Tuning a nanobody against the thioesterase THEM4

The target was acyl-coenzyme A thioesterase THEM4 from Bacillota, possibly a single domain of the full protein, and the binder was a nanobody. All structures and effects on binding described here were predicted by computer, and none was measured.

Target sequence: MELSYDHYCFGCGEHNPHGLKLKFTYDGTNIKTTFVPGEVHQGYPGIMHGGITSTILDEVMSRCINVLGYIAVTARLEVRFRESIPLHTPVTFEAWIVNRKRNLVDTEARALLSDGKVVAEAQGRFVIIQEQSSPTGHPQQT

Starting nanobody: DVQLQESGGGLVQAGGSLRLSCAASGSIDSFFLMGWWRQAPGKEREFVARISERGITFLADSVKGRFTISIDSAENTLALQMNRLKPEDTAVYYCFALGNGRYWGQGTQVTVSS

This is the structural model for those sequences.
């Protein structure tokens, strides 16, 4: 069975009516996305839910692998929450590949405010399970 | 430890061509991804082109149609063919490789005169 990423994914799926609809850019090393949380993403009043933060971190790390022509699944996700993320505040998430051994790919990610303050960090381990039949390539490259 | 060494930089007139090479101390086929980044004076290092172990290439918009990235397994080198060079292509060009770790070369200067 061949898996597809851009169908109903909560993070980036265009067809998921409740999804985050993340759009990515790739600078050759890092995947980036910017997200502005609203009321539907809050945990405690005025603060983005840590689960949403973790979802976005997982998505940007996974995307680093997808742009190289692979489908991978998350095997391990560790998130360090450094500061609360206020609603209605643009947050930039960026991720990169640190290492690959066989079908295991290690990644790192962080979330930053517009002034460059790091508000969350993540480490991920992914397992490559499939090559894409038609690589998705760079998400925002024109 | 992996060592990357660039060559092929130099001075060229606008509209001209250069071919950069990057030699790796280990097997080039062992890298997940290789590529080229560049840094102009006073600017941050920027992406130019990359190629994955599957041969999937990606080039920055500013160089599409002018630059070509390739791997020569027989010579164990990564290459960047740069055609129709412009003064704004002037920079130090760095080879990059990702495998069991991330590795950078020392850089080679490319200067495009008007």
């Amino acid at each position: 069975m061949e898996l597809s990423y851009d169908h109903y994914c909560f993070g980036c799926g265009e067809h998921n009516p409740h999804g985050l609809k993340l759009k990515f850019t790739y600078d050759g090393t890092n995947i980036k996305t910017t997200f502005v949380p609203g009321e539907v993403h809050q945990g405690y009043p005025g603060i983005m839910h840590g689960g949403i933060t973790s979802t976005i971190l997982d998505e940007v790390m996974s995307r680093c692998i997808n742009v190289l022509g692979y489908i991978a699944v998350t095997a391990r996700l560790e998130v360090r929450f450094r500061e609360s993320i206020p609603l209605h505040t643009p947050v930039t998430f960026e991720a990169w590949i640190v290492n690959r051994k066989r079908n295991l790919v290690d990644t790192e990610a962080r979330a930053l405010l517009s002034d460059g303050k790091v508000v969350a960090e993540a480490q991920g381990r992914f397992v490559i399970i499939q090559e894409q039949s038609s690589p998705t390539g760079h998400p925002q490259q024109t | 430890d992996v060592q990357l060494q660039e060559s092929g930089g130099g001075l060229v007139q606008a509209g001209g061509s250069l071919r950069l090479s990057c030699a790796a101390s280990g097997s080039i086929d062992s890298f997940f991804l290789m590529g080229w980044w560049r840094q102009a004076p006073g600017k941050e290092r920027e992406f130019v082109a990359r190629i994955s172990e599957r041969g999937i290439t990606f080039l920055a918009d500013s160089v599409k149609g002018r630059f070509t990235i390739s791997i020569d397994s027989a010579e164990n080198t990564l290459a960047l063919q740069m055609n129709r060079l412009k003064p704004e292509d002037t920079a130090v060009y760095y080879c990059f490789a990702l495998g069991n770790g991330r590795y950078w070369g020392q850089g080679t200067q490319v200067t495009v005169s008007s």

The site spanned a loop from Tyr26 to Thr29, helical Val67 and Leu68 with the following Gly69 and Tyr70, and a strand from Trp96 to Lys101. Nearby strands added Val105, Ile128 and Glu131, and a loop added Gln141. Residues are numbered sequentially along each chain, without an antibody numbering scheme. Each mutant was made from, and compared with, the best design so far, called the baseline.

Mutant 1. Phe32Gln+Arg54His caused a large fall in predicted affinity. In the starting nanobody, Phe32 of CDR1 lay against the target's Leu68, Tyr70, Ile97, Arg100 and Ile128. Arg54 of CDR2 formed a salt bridge with target Glu131 and a hydrogen bond to the Gly69 backbone. The mutant could not be placed reliably on the target. Polar glutamine probably suited the largely hydrophobic patch poorly, but histidine may have contributed too.

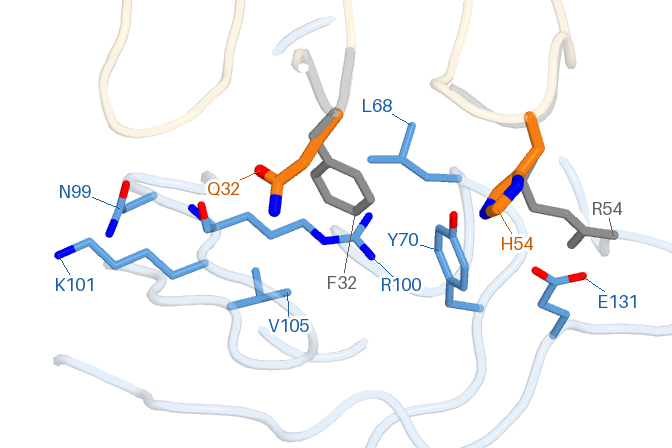
Phe32Gln+Arg54His laid onto the baseline pose near target Leu68, Tyr70, Arg100 and Glu131, with old side chains gray, new ones orange and target residues blue. These views use one predicted model apiece and draw its polar contacts as dashes; only those that persist from model to model count as bonds in the text.

Mutant 2. With Phe32Leu, predicted binding was greatly improved. Leucine kept the contacts with target Leu68, Tyr70, Ile97 and Arg100 and gave up only Ile128. The contacts alone did not explain the gain, although a smaller, branched hydrophobic side chain may have fitted more comfortably than a rigid ring. This mutant became the baseline.

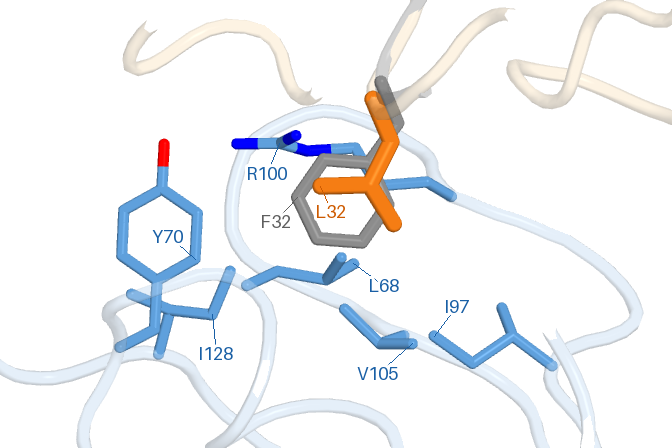
Phe32Leu among target Leu68, Tyr70, Ile97, Arg100 and Ile128.

Mutant 3. Glu53Tyr+Phe58Tyr, both in CDR2, was predicted to be severely damaging. Glu53 had made a hydrogen bond to target Tyr70 and a salt bridge with target Arg100, while Phe58 had rested on the target's Tyr26, Asp27 and Gly28. No dependable binding mode emerged. Replacing an acid with a bulky ring was the more drastic change, though this pair could not establish the cause.

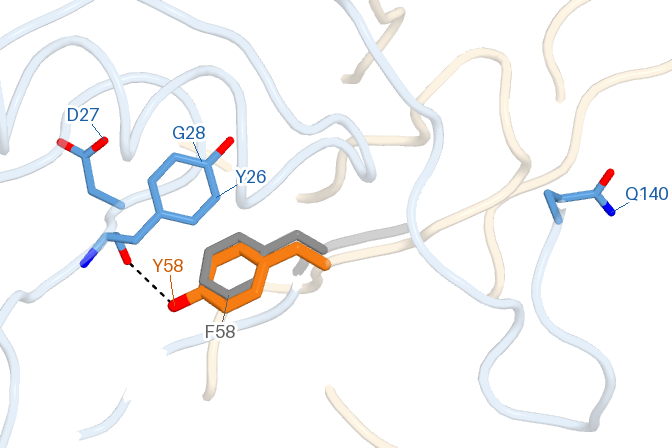
The Phe58Tyr mutation beside target Tyr26, Asp27 and Gly28.

Mutant 4. Arg50Tyr+Arg54Gly made the modelled interaction much weaker. In CDR2, Arg50 had hydrogen bonded to target Tyr26 and the Val67 backbone. Arg54 had reached the target backbone at Gly69 and Gln132, as well as pairing with Glu131. Tyrosine lacks arginine's charge and flexibility, and glycine has no side chain, so two sets of contacts were probably disturbed at once. The mutant's position on the target was uncertain.

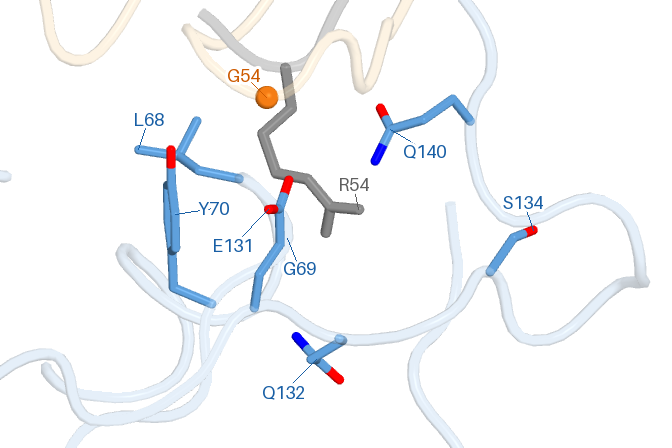
The Arg54Gly mutation near target Gly69, Tyr70, Glu131 and Gln132.

Mutant 5. For Leu33Ser+Arg54Ser, predicted affinity fell steeply. Ser33 in CDR1 still touched target Leu68, but offered less hydrophobic surface than leucine. Ser54 lost the salt bridge with target Glu131, although it stayed against that residue and hydrogen bonded to Tyr70 and the Leu68 backbone. The nanobody's Arg50 also lost its bond to target Val67. New hydrogen bonds apparently did not make up for shrinking two side chains, and either mutation could have been responsible.

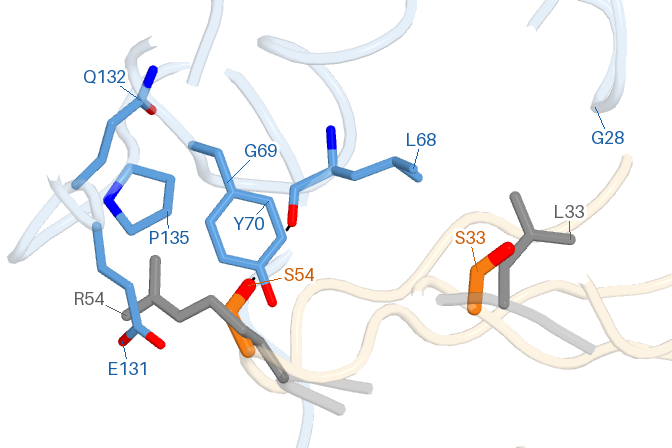
Leu33Ser+Arg54Ser near target Leu68, Gly69, Tyr70 and Glu131.

Mutant 6. Glu53Gln reduced predicted binding. Glutamine hydrogen bonded to both Tyr70 and Arg100 of the target, but the salt bridge with Arg100 and the packing against Tyr70 disappeared. The nanobody's framework residue Trp37 also lost touch with target Thr29. Because glutamine has nearly the shape of glutamate, the result suggested that the negative charge mattered, as would fit mutant 3.

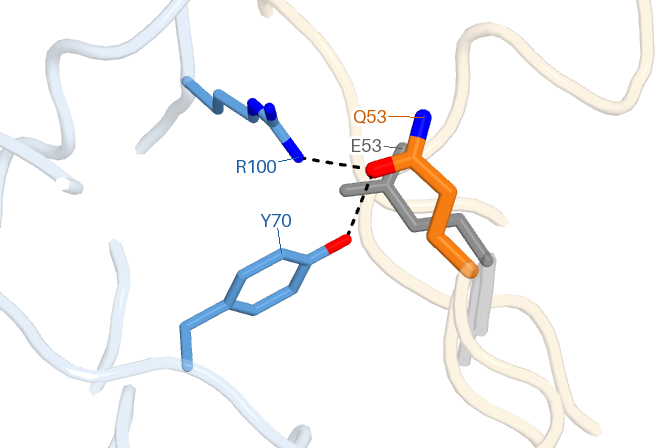
Glu53Gln with target Tyr70 and Arg100.

Mutant 7. Phe58Tyr+Gly99Asp left predicted binding essentially unchanged. Tyr58 gained a hydrogen bond to the backbone of target Tyr26 but no longer packed against Asp27 and Gly28. In CDR3, Asp99 preserved glycine's hydrogen bond to target Arg100, which joined the two backbones and needed no side chain. The baseline was retained. Tolerance of Tyr58 here made Glu53Tyr the likelier problem in mutant 3.

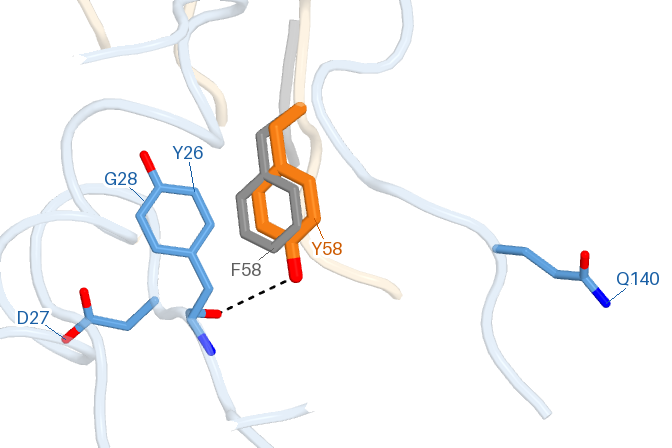
The Phe58Tyr mutation next to target Tyr26, Asp27 and Gly28.

Mutant 8. After Leu98Asp, the modelled interaction became far weaker. Leu98 in CDR3 had packed against Ile97 on the target's strand, and the mutant yielded no trustworthy complex. Aspartate would have to shed water beside a hydrocarbon that cannot satisfy its charge, a plausible reason why one mutation cost so much.

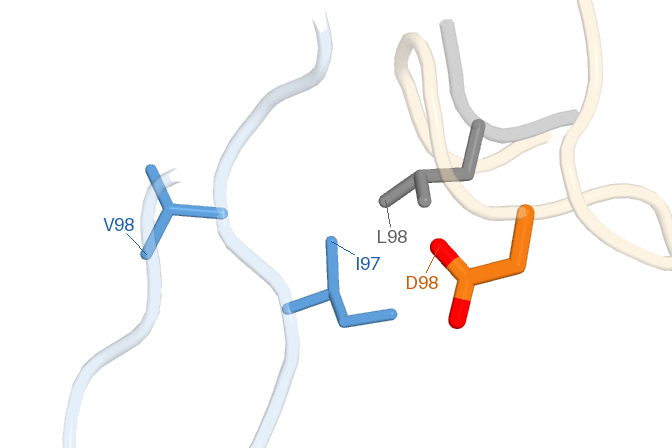
Leu98Asp beside target Ile97 and Val98.

Mutant 9. Leu98Tyr+Gly101Asp sharply reduced predicted binding. Both mutations lay in CDR3, where Leu98 had met target Ile97 and the Gly101 backbone had hydrogen bonded to target Asn99. Again the binding mode was unresolved. Tyrosine may have been too large, or aspartate may have prevented a loop shape that flexible glycine allowed.

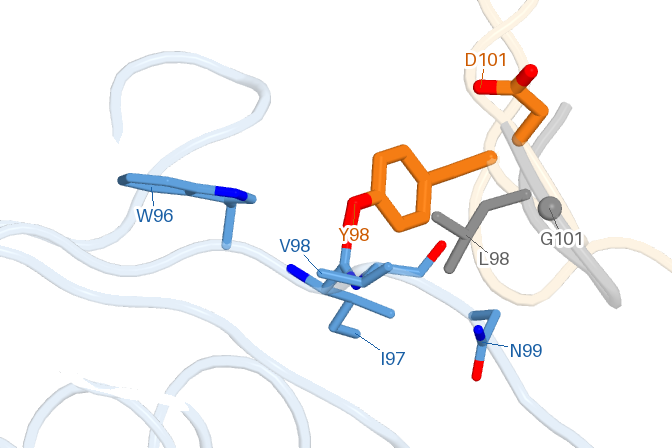
Leu98Tyr+Gly101Asp along target Trp96, Ile97, Val98 and Asn99.

Mutant 10. Leu98Ile+Asn100Asp was predicted to be advantageous. Ile98 maintained the hydrophobic contact with target Ile97, and the nanobody's Ile56 newly met target Leu68. Asp100, also in CDR3, only grazed the target's Asn99 and Arg100, much as asparagine had. Its charge may have complemented target Arg100 and Lys101 from a distance, but no salt bridge appeared. Neither mutation could be credited alone, and both entered the baseline.

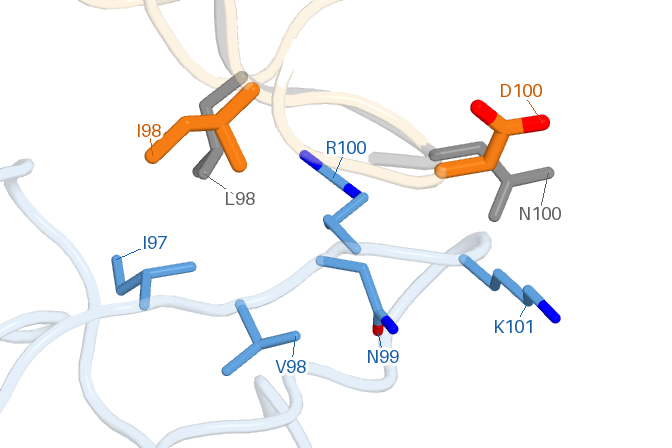
Leu98Ile+Asn100Asp near target Ile97, Asn99, Arg100 and Lys101.

Mutant 11. Arg54Ile was predicted to be tolerated, with no real change in affinity. Isoleucine gave up the salt bridge with target Glu131 and the hydrogen bond to Gly69, yet still packed against Gly69, Tyr70 and Glu131. The nanobody's Leu32 gained contacts with target Tyr70 and Val105. The charge at position 54 therefore seemed dispensable, at least when a hydrophobic side chain covered the same surface. The baseline stayed as it was.

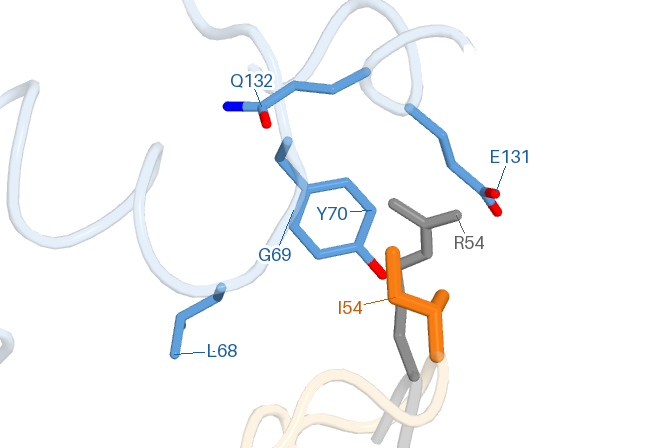
Arg54Ile against target Gly69, Tyr70 and Glu131.

Mutant 12. Arg50Pro lowered predicted affinity. Arginine had hydrogen bonded to target Tyr26 and the Gly28 backbone, whereas proline, which cannot donate a hydrogen bond, merely touched Gly28. The nanobody's Phe47 and Phe58 also lost contacts with that target loop, although Phe58 gained one with Leu68. Arg50 thus appeared to help hold the loop, and proline may also have strained the nanobody's backbone.

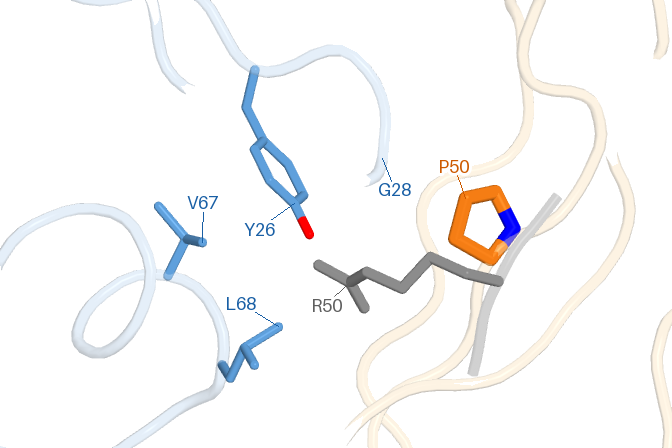
Arg50Pro near target Tyr26, Gly28, Val67 and Leu68.

Mutant 13. Phe58Asn+Arg102Tyr brought a large drop in predicted affinity. Asn58 touched only target Tyr26, where phenylalanine had also covered Asp27 and Gly28. In CDR3, Arg102 had hydrogen bonded to the backbone of target Ile97 and packed against Val98, but Tyr102 hardly reached either. The nanobody's Leu33 and Trp37 lost contacts too. Both mutations thinned the interface, so their shares of the loss were unclear.

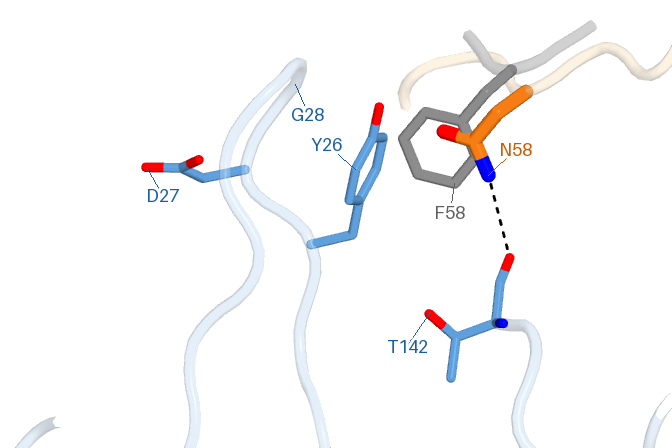
The Phe58Asn mutation by target Tyr26, Asp27 and Gly28.

Mutant 14. With Arg54Ile+Arg102Lys, the modelled interaction got stronger. Ile54 again traded arginine's polar bonds for packing alone, and the nanobody's Leu32 again gained target Tyr70 and Val105. Lys102 kept the bond to the target's Ile97 backbone and the contact with Val98. Since Arg54Ile had been neutral on this same baseline, the gain pointed to lysine, alone or together with Ile54, although its unchanged contacts offered no explanation. Both mutations were carried forward.

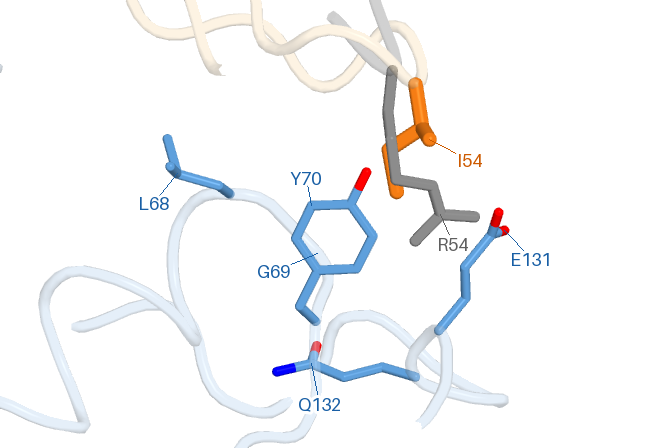
The Arg54Ile mutation among target Gly69, Tyr70 and Glu131.

Mutant 15. Ser30Asp+Leu32Arg was predicted to be highly damaging. Ser30 of CDR1 had only brushed target Arg100, whereas Leu32 had been nestled among the target's Leu68, Tyr70, Ile97, Arg100 and Val105. No credible complex was obtained. Arg32 was the likelier cause, since it would put a positive charge in a hydrophobic patch beside another arginine, but Asp30 was not tested separately.

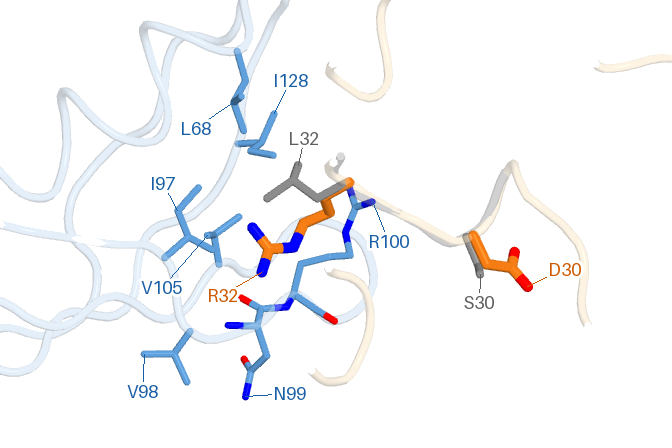
Ser30Asp+Leu32Arg laid onto the baseline pose near target Leu68, Ile97, Arg100 and Val105.

Mutant 16. Phe58Tyr made no appreciable difference to predicted binding. Tyrosine kept the packing against target Tyr26, Asp27, Gly28 and Gln141 and added a hydrogen bond to the Tyr26 backbone. That bond may only have replaced one with water, leaving the ring to do the work. The baseline kept Phe58.

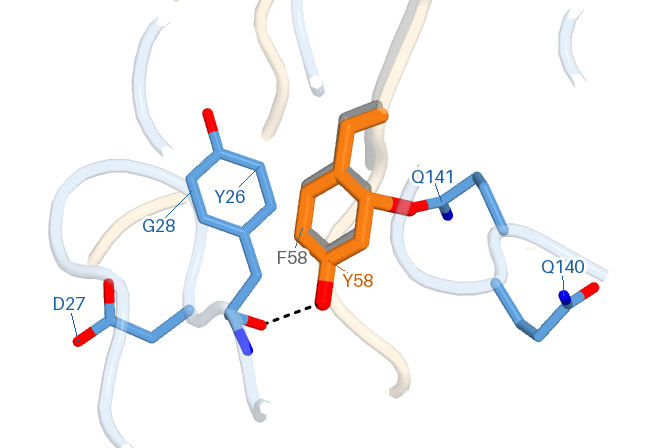
Phe58Tyr with target Tyr26, Asp27, Gly28 and Gln141.

The best design was mutant 14, which carried Phe32Leu+Arg54Ile+Leu98Ile+Asn100Asp+Arg102Lys. Its predicted binding was far better than that of the starting nanobody, and its interface was modelled with confidence.

Final nanobody: DVQLQESGGGLVQAGGSLRLSCAASGSIDSFLLMGWWRQAPGKEREFVARISEIGITFLADSVKGRFTISIDSAENTLALQMNRLKPEDTAVYYCFAIGDGKYWGQGTQVTVSS

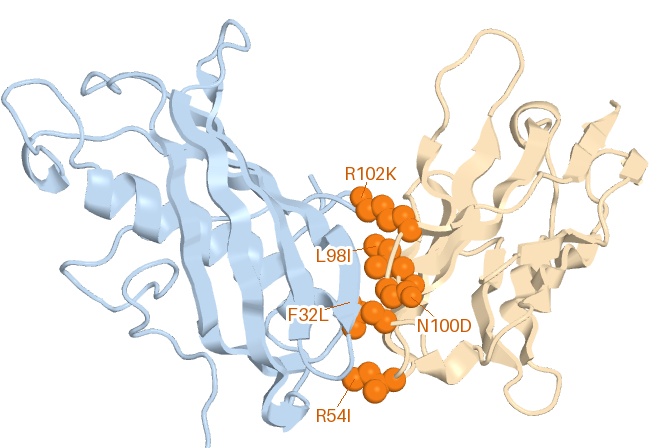
The final complex, with the target pale blue, the nanobody pale orange and the side chains that differ from the start as orange spheres.

Against this target, the predictions favored medium-sized aliphatic side chains on the hydrophobic surfaces: leucine at nanobody position 32, against target Leu68, Tyr70, Ile97 and Val105, and isoleucine or leucine at 98, against target Ile97. They favored an acid at 53 for target Arg100, arginine at 50 for target Tyr26 and the nearby backbone, and phenylalanine or tyrosine at 58 over the target's Tyr26 loop. Position 54 accepted arginine or isoleucine. Lysine at 102, bonded to the target's Ile97 backbone, and aspartate at 100 each belonged to a favorable pair.

The predictions argued against aspartate at 98, removing the charge at 53 and proline at 50. Less certainly, because these came only in pairs, they disfavored polar or charged residues at 32, small polar ones at 33 and 58, glycine, serine or histidine at 54, and tyrosine at 50, 53, 98 or 102. Overall, they rewarded well-fitting hydrophobic contacts and a preserved salt bridge to target Arg100 more consistently than extra hydrogen bonds.